# A minibinder against a DUF86 domain-containing protein

The starting design is a 63-residue minibinder that lays two helices against a DUF86 domain-containing protein from Gammaproteobacteria. All structures and binding outcomes here are computed, and none was measured experimentally.

Target: MNYQAYSTALLEQVNLHSRQLDMLGNKSSPLNQVEKTAIERSLQIIVEAAIGCSKQLARKLNLIDRTDAYQNIEQAASECGVDQDWLPQLKGAVGMRNAIVHDYLNLNWQLIEDVLKTHKYRIVARFVRLVCTKLVEPKIETWE

Starting binder: MSRKEREISSATSRLTFALEQVIKTAKEYRASGGEESRAILDELLDAIEEAEEELQKLEKALQ

In silico complex, binder last:
């Protein structure tokens, strides 16, 4: 895997969607249905990026790929030295993504609005950047 | 390569990547306008903070 190319491409997507959430969350006018759908998709993509890069880091470091999305994030956070205070917010982000994907008929949009107001998606985006930064370390293949 | 040399190489790679993100984001900020500029500026501030953290890790590895 070319981790520099992967990390660059992944961060371009995460940054695009984080900027969209910033802009839509700062609107003074009410959100229409197209905008709400865009917000849901952007939140899903950012959280899926965090899960995906965490799995890539586990693969690179020859760690166990966890079957639980949050457990992969927690493992990556440990490897990257991420502050433990972030973990509840990252766990909440996985839960929100699950609600968007699996429970869209009963999706509580008050929860989404709270995420936008408090900018909770930014910590997920920052986590992706830290994992991507770890991913670009030289591989230790010459030790053997 | 010694353990210290590998730690410095790893920290340098992380710092370089972080600085590349700062430069890329700054160029995007320069090219932007309107409400997009504010979002990109917030992103740039985060990138700078992250690069500073990686620099501190490199300094520690050099000790």
């Amino acid at each position: 895997m070319n981790y520099q190319a992967y990390s660059t491409a992944l961060l371009e997507q995460v940054n695009l969607h984080s900027r969209q959430l910033d802009m839509l969350g700062n609107k003074s006018s009410p959100l229409n249905q197209v905008e709400k759908t865009a917000i849901e998709r952007s939140l899903q993509i950012i959280v899926e990026a965090a899960i995906g890069c965490s799995k890539q880091l586990a693969r690179k470091l020859n760690l166990i790929d966890r079957t639980d999305a949050y457990q992969n994030i927690e493992q990556a956070a440990s490897e990257c030295g991420v502050d433990q205070d972030w973990l509840p917010q990252l766990k909440g982000a996985v839960g929100m993504r699950n609600a968007i994907v699996h429970d869209y008929l009963n999706l509580n949009w008050q929860l989404i609005e709270d995420v936008l107001k408090t900018h909770k998606y930014r910590i997920v985006a920052r986590f992706v950047r830290l994992v991507c930064t770890k991913l670009v370390e030289p591989k230790i293949e010459t030790w053997e | 390569m010694s353990r210290k040399e590998r730690e410095i190489s790893s920290a340098t790679s992380r710092l370089t990547f972080a600085l590349e993100q700062v430069i890329k984001t700054a160029k995007e900020y320069r090219a932007s306008g309107g409400e997009e500029s504010r979002a990109i500026l917030d992103e740039l501030l985060d990138a700078i903070e992250e690069a500073e953290e990686e620099l501190q890790k490199l300094e520690k590895a050099l000790q």

On the binder's first helix, F17 sits among target S7, L11, C132, T133 and V136, while R14 pairs with target E137. The second helix turns a row of acidic side chains toward target R19, R122, R126 and R129.

Each mutant is built from and compared with the current lead, initially the starting design. Residues belong to the binder unless marked as the target's.

## Charged contacts on both helices

I40 rests against target R19, and E50 forms salt bridges with target R126 and R129. What does I40M/E50K do?

Prediction: The mutant ranks far worse and cannot be placed reliably on the target. Lysine probably repels the arginines that glutamate attracted, although I40M may contribute.

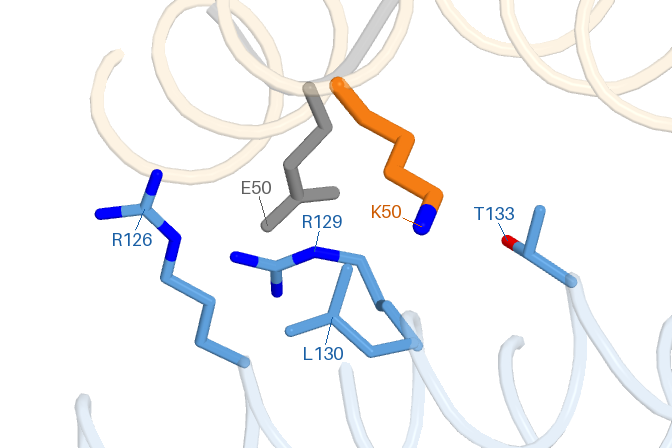
E50K is overlaid on the earlier pose, with the old side chain gray, the new one orange, and target R126 and R129 blue. Only one of the repeated predictions is pictured each time, with dashes for its possible hydrogen bonds; the text counts only contacts that most of the models share.

R14 lies against target T133 as well as pairing with target E137. How does R14K/I40Q fare, which also alters the contact with target R19?

Prediction: It ranks far worse, with no dependable binding arrangement. Keeping the positive charge is not enough in this pair, but either substitution could be responsible.

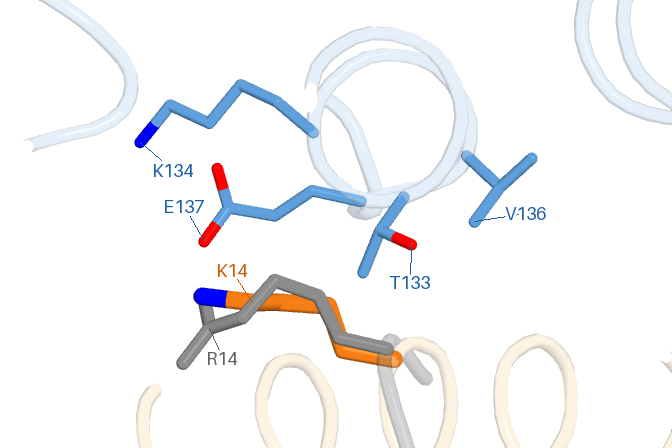
R14K is shown beside target T133 and E137.

S9 only grazes target P138. What follows from S9D/R14L, which also replaces the partner of target E137?

Prediction: The ranking is far worse, and the binder's placement is uncertain. Removing a positive charge and adding a negative one plausibly suits the area around target E137 poorly.

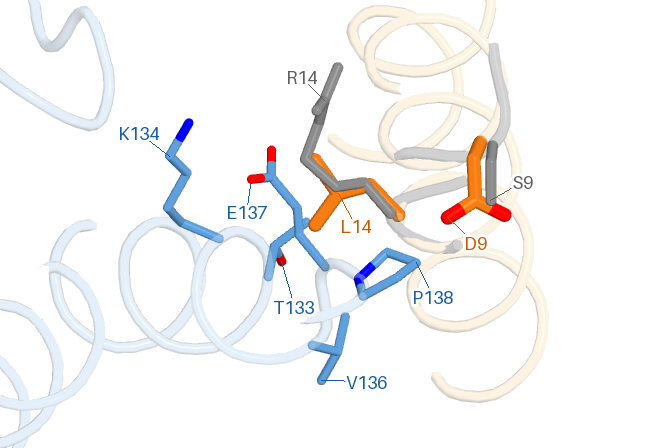
S9D/R14L is overlaid on the earlier pose near target T133, E137 and P138.

D42 pairs with target R122 but sits close to the acidic target D22, while E43 contacts target N15 and R19. What about D42L/E43D?

Prediction: This mutant ranks better and becomes the current lead. L42 only brushes its target neighbors, and D43 bridges both target R19 and R122, although D46 and E50 each lose a salt bridge. The pair probably relieves repulsion from target D22 while keeping a partner for target R122.

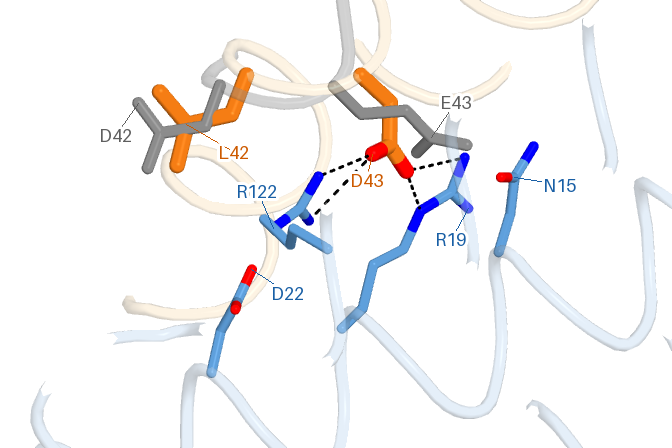
D42L/E43D is shown with target N15, R19, D22 and R122.

## Around target V136 and along the arginines

S13 lightly touches target V136, E137 and P138, next to R14 and its salt bridge. How does S13M/R14S compare?

Prediction: It comes out far worse. M13 meets target P138 and S14 hydrogen-bonds to target E137, but these contacts apparently cannot replace the charge pair.

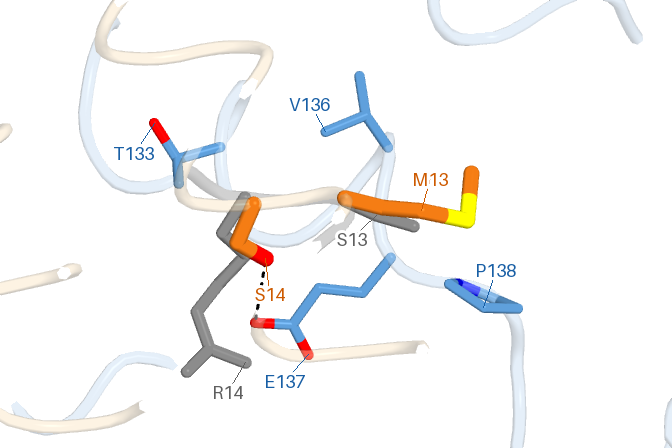
S13M/R14S is shown near target V136, E137 and P138.

S13 skims the target around V136, and L42 skims target D22 and R122. What happens with S13G/L42F?

Prediction: The pair ranks far worse. F42 leans on target R122, which loses its salt bridge to D43. The ring may disturb that pairing, and glycine may loosen the first helix.

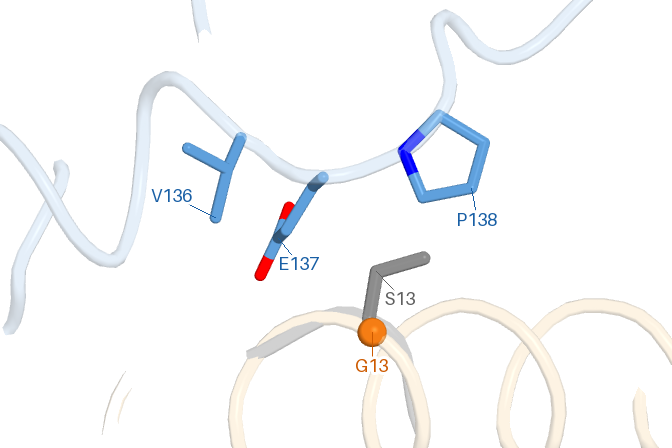
S13G is shown beside target V136, E137 and P138.

F17 occupies the largely nonpolar patch around target L11 and V136, while E49 now has no steady contact. Where does F17Y/E49D rank?

Prediction: Far worse, and no reliable complex emerges. The patch may have no room or partner for tyrosine's hydroxyl, though E49D cannot be excluded.

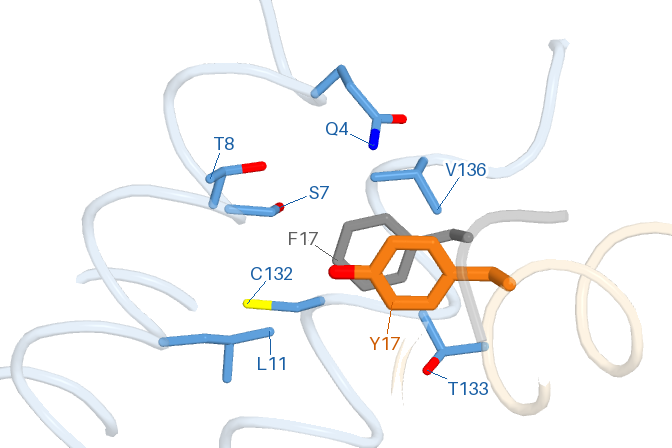
F17Y is shown among target S7, L11, C132, T133 and V136.

R14 pairs with target E137, and D46 lies at the fringe of target R122, R126 and R129. What does R14K/D46S bring?

Prediction: The mutant ranks far worse. K14 keeps the salt bridge, S46 grazes target R129, and E54 loses touch with target T133. These modest changes do not explain so large a drop.

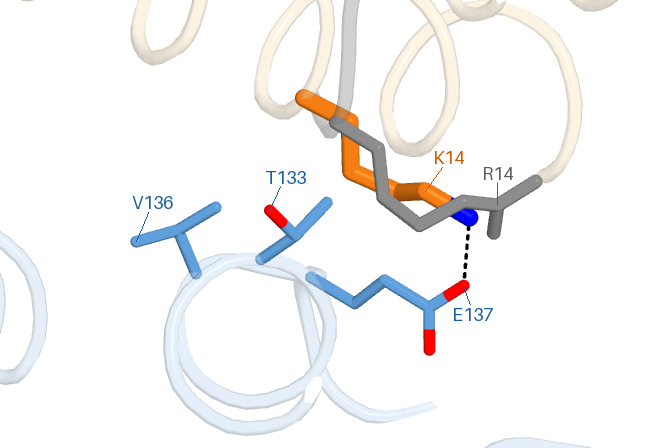
R14K is shown with target T133, V136 and E137.

## The edges of the interface

T25 just reaches target R19, and Q56 makes no steady contact. What is the effect of T25I/Q56G?

Prediction: The design ranks better and takes over as the current lead. I25 brushes target N15, R19 and R129, while G56 stays out of contact. L42 settles against target R122, and E50 loses its bridge to target R129. A small shift in seating may help, but the contacts give no clear cause.

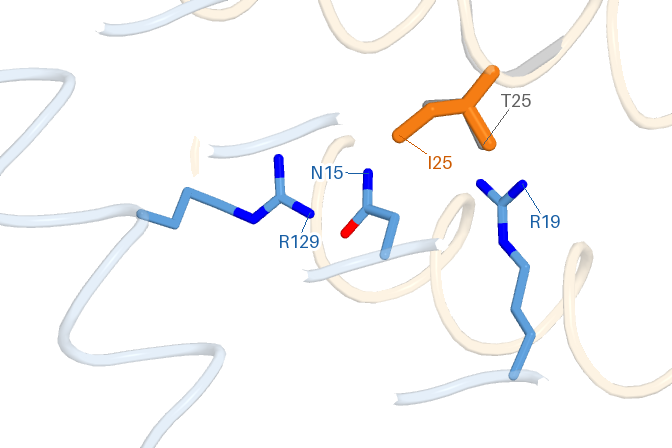
T25I is shown near target N15, R19 and R129.

S9 grazes target P138, and L42 now rests on target R122. How do the two rings of S9F/L42Y fare?

Prediction: This mutant ranks worse. F9 meets target P138 and W143, and Y42 stays against target R122. However, D43 and D46 both lose their bridges to that arginine, which may outweigh new bridges to target R126 and R129.

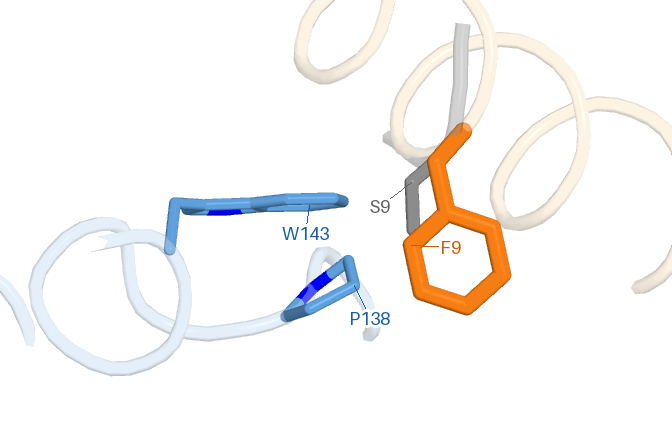
S9F is shown beside target P138 and W143.

## The nonpolar patch and the acidic row

F17 spans the patch from target L11 to T133, and K24 pairs with target E12. What comes of F17L/K24I?

Prediction: A far worse ranking. L17 no longer reaches target T133, and I24 touches target E12 without a salt bridge. Poorer filling of the patch and the lost charge are both plausible causes.

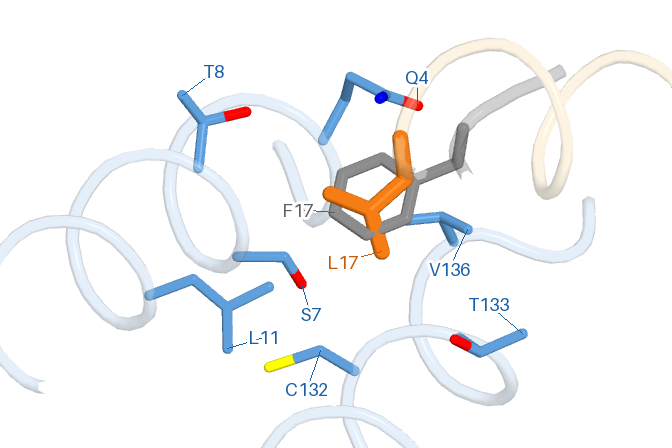
F17L is shown among target S7, L11, C132, T133 and V136.

D46 bridges target R122 and lies against target R126, while E54 touches target T133. What does D46N/E54D change?

Prediction: It ranks far worse. Neither new residue holds a steady contact, probably because asparagine lacks the charge and aspartate lacks the reach.

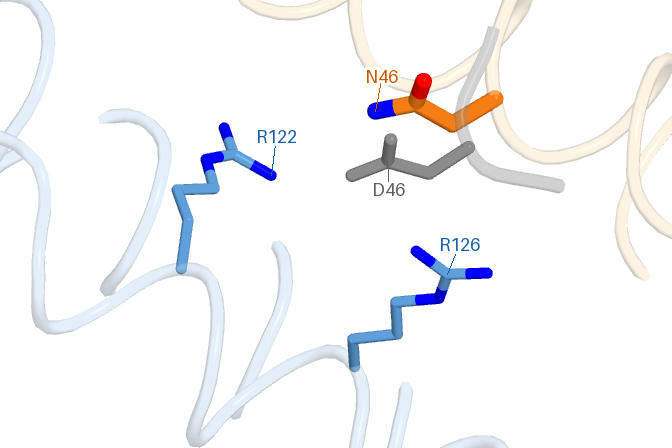
D46N is shown with target R122 and R126.

I25 sits lightly against target N15, R19 and R129, and D43 bridges target R19 and R122. How does I25T/D43N compare?

Prediction: The ranking is essentially unchanged, and the current lead stays. N43 hydrogen-bonds to target R122 and the backbone of target N15, while E36 picks up a salt bridge with target R19. These contacts may compensate for the lost charge pairs.

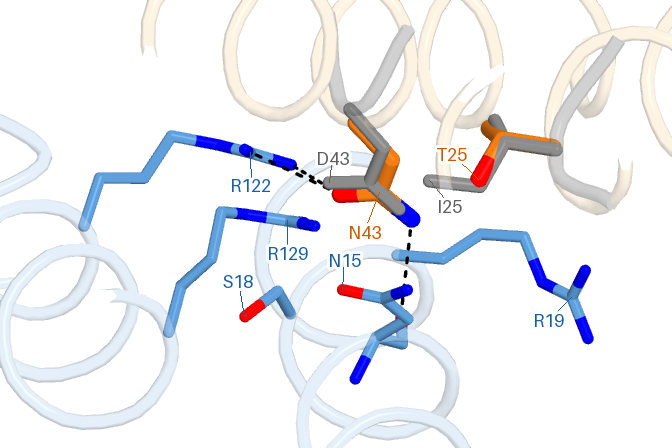
I25T/D43N is shown near target N15, R19, R122 and R129.

With I25 near target R19 and L42 against target R122, what does I25W/L42V do?

Prediction: The pair ranks far worse, without a trustworthy placement. Tryptophan may be too bulky here, and valine is both shorter than leucine and less suited to a helix.

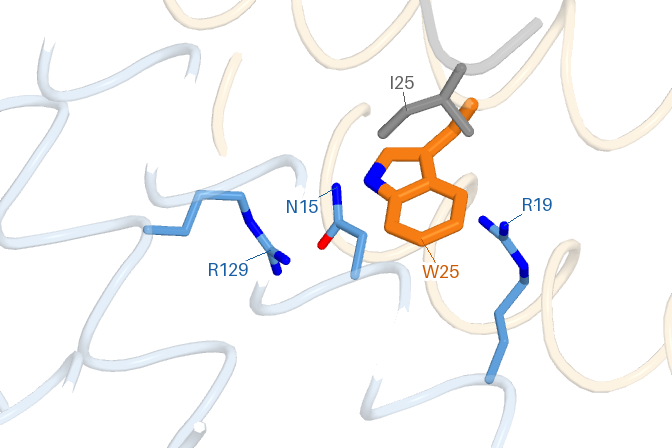
I25W is shown beside target N15, R19 and R129.

L42 contacts target R122, and E49 pairs with target R126 in the current lead. What about L42Y/E49D?

Prediction: It ranks worse. Y42 only skims target D22 and R122, and D49 loses the salt bridge, probably because it is shorter. Either loss could matter.

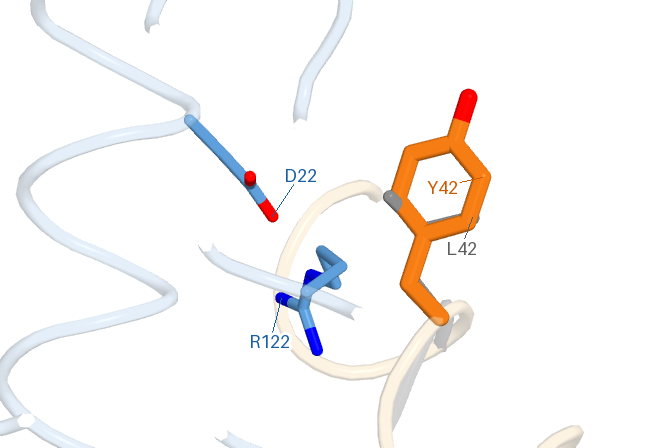
L42Y is shown with target D22 and R122.

F17 covers the nonpolar patch, and E50 lies along target R129. How does F17A/E50W fare?

Prediction: The mutant ranks far worse, and its position on the target is unresolved. Alanine would leave much of the patch bare, while tryptophan may crowd target R129.

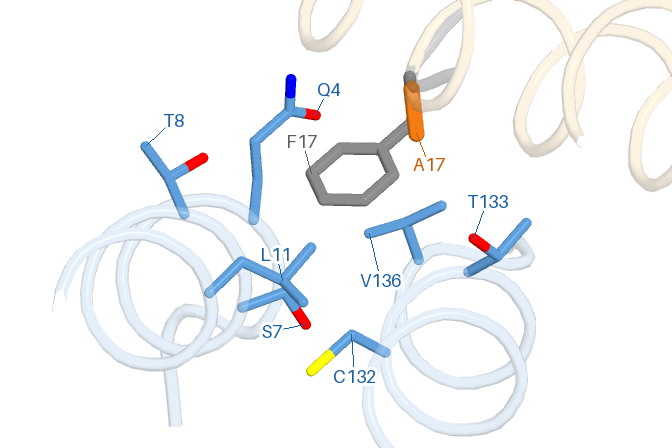
F17A is overlaid on the earlier pose among target S7, L11, T133 and V136.

## Flanking contacts on each helix

S10 rests against target E137, and E20 hydrogen-bonds to target Q4. What follows from S10G/E20Q?

Prediction: This design ranks better and becomes the current lead. G10 only grazes target E137 and P138, Q20 keeps the hydrogen bond, and F17 loses contact with target C132. More room beside the target loop or one less negative charge may help, but the contacts do not settle it.

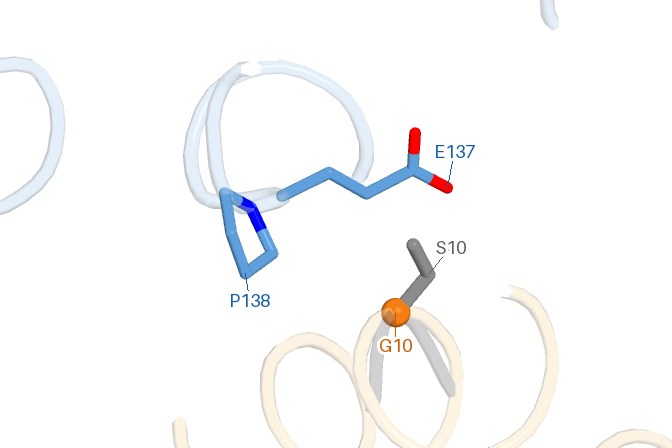
S10G is shown beside target E137 and P138.

I40 lies against target R19, and E54 against target T133. What does I40P/E54L do?

Prediction: It ranks far worse. Both contacts become marginal, and proline probably distorts the second helix because it cannot donate a backbone hydrogen bond.

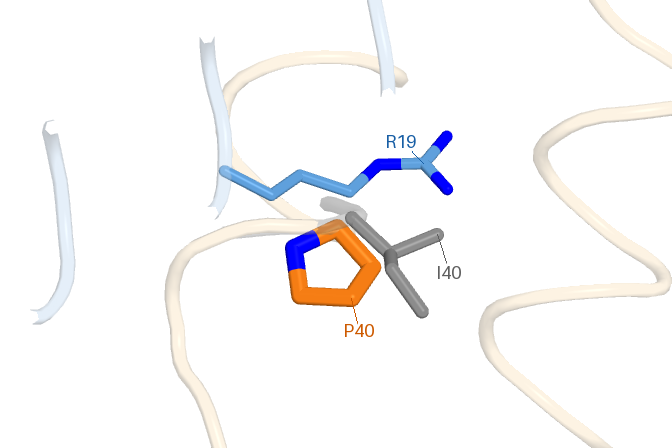
I40P is shown next to target R19.

## The whole interface

The best design carries S10G/E20Q/T25I/D42L/E43D/Q56G. It ranks far better than the start, and its interface is predicted with confidence.

Final binder: MSRKEREISGATSRLTFALQQVIKIAKEYRASGGEESRAILLDLLDAIEEAEEELGKLEKALQ

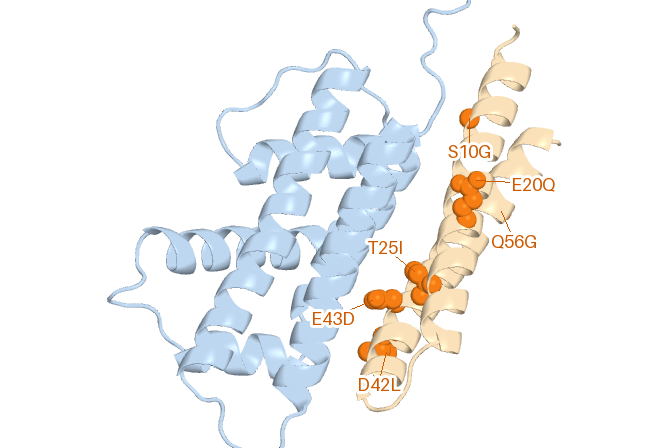
The final complex shows the target in pale blue and the binder in pale orange, with side chains that differ from the start as orange spheres.

Because substitutions come in pairs, preferences at single positions are inferences. On the first helix, the predictions favor phenylalanine at 17 against target L11, T133 and V136, arginine at 14 beside target E137, and lysine at 24 opposite target E12. Glycine at 10 together with glutamine at 20 is also favored.

On the second helix, they favor isoleucine at 40 against target R19 and an uncharged, medium-sized leucine at 42 between target D22 and R122. Aspartate at 46 and glutamates at 49 and 50 suit the target's arginines, and glutamate at 54 reaches target T133. Position 43 appears to suit a short polar side chain, either aspartate or, alongside T25, asparagine.

The predictions disfavor mutants that replace R14, F17 or I40, put aromatic rings at 25 or 42, shorten E49 or E54, or bring a positive charge toward target R126 and R129.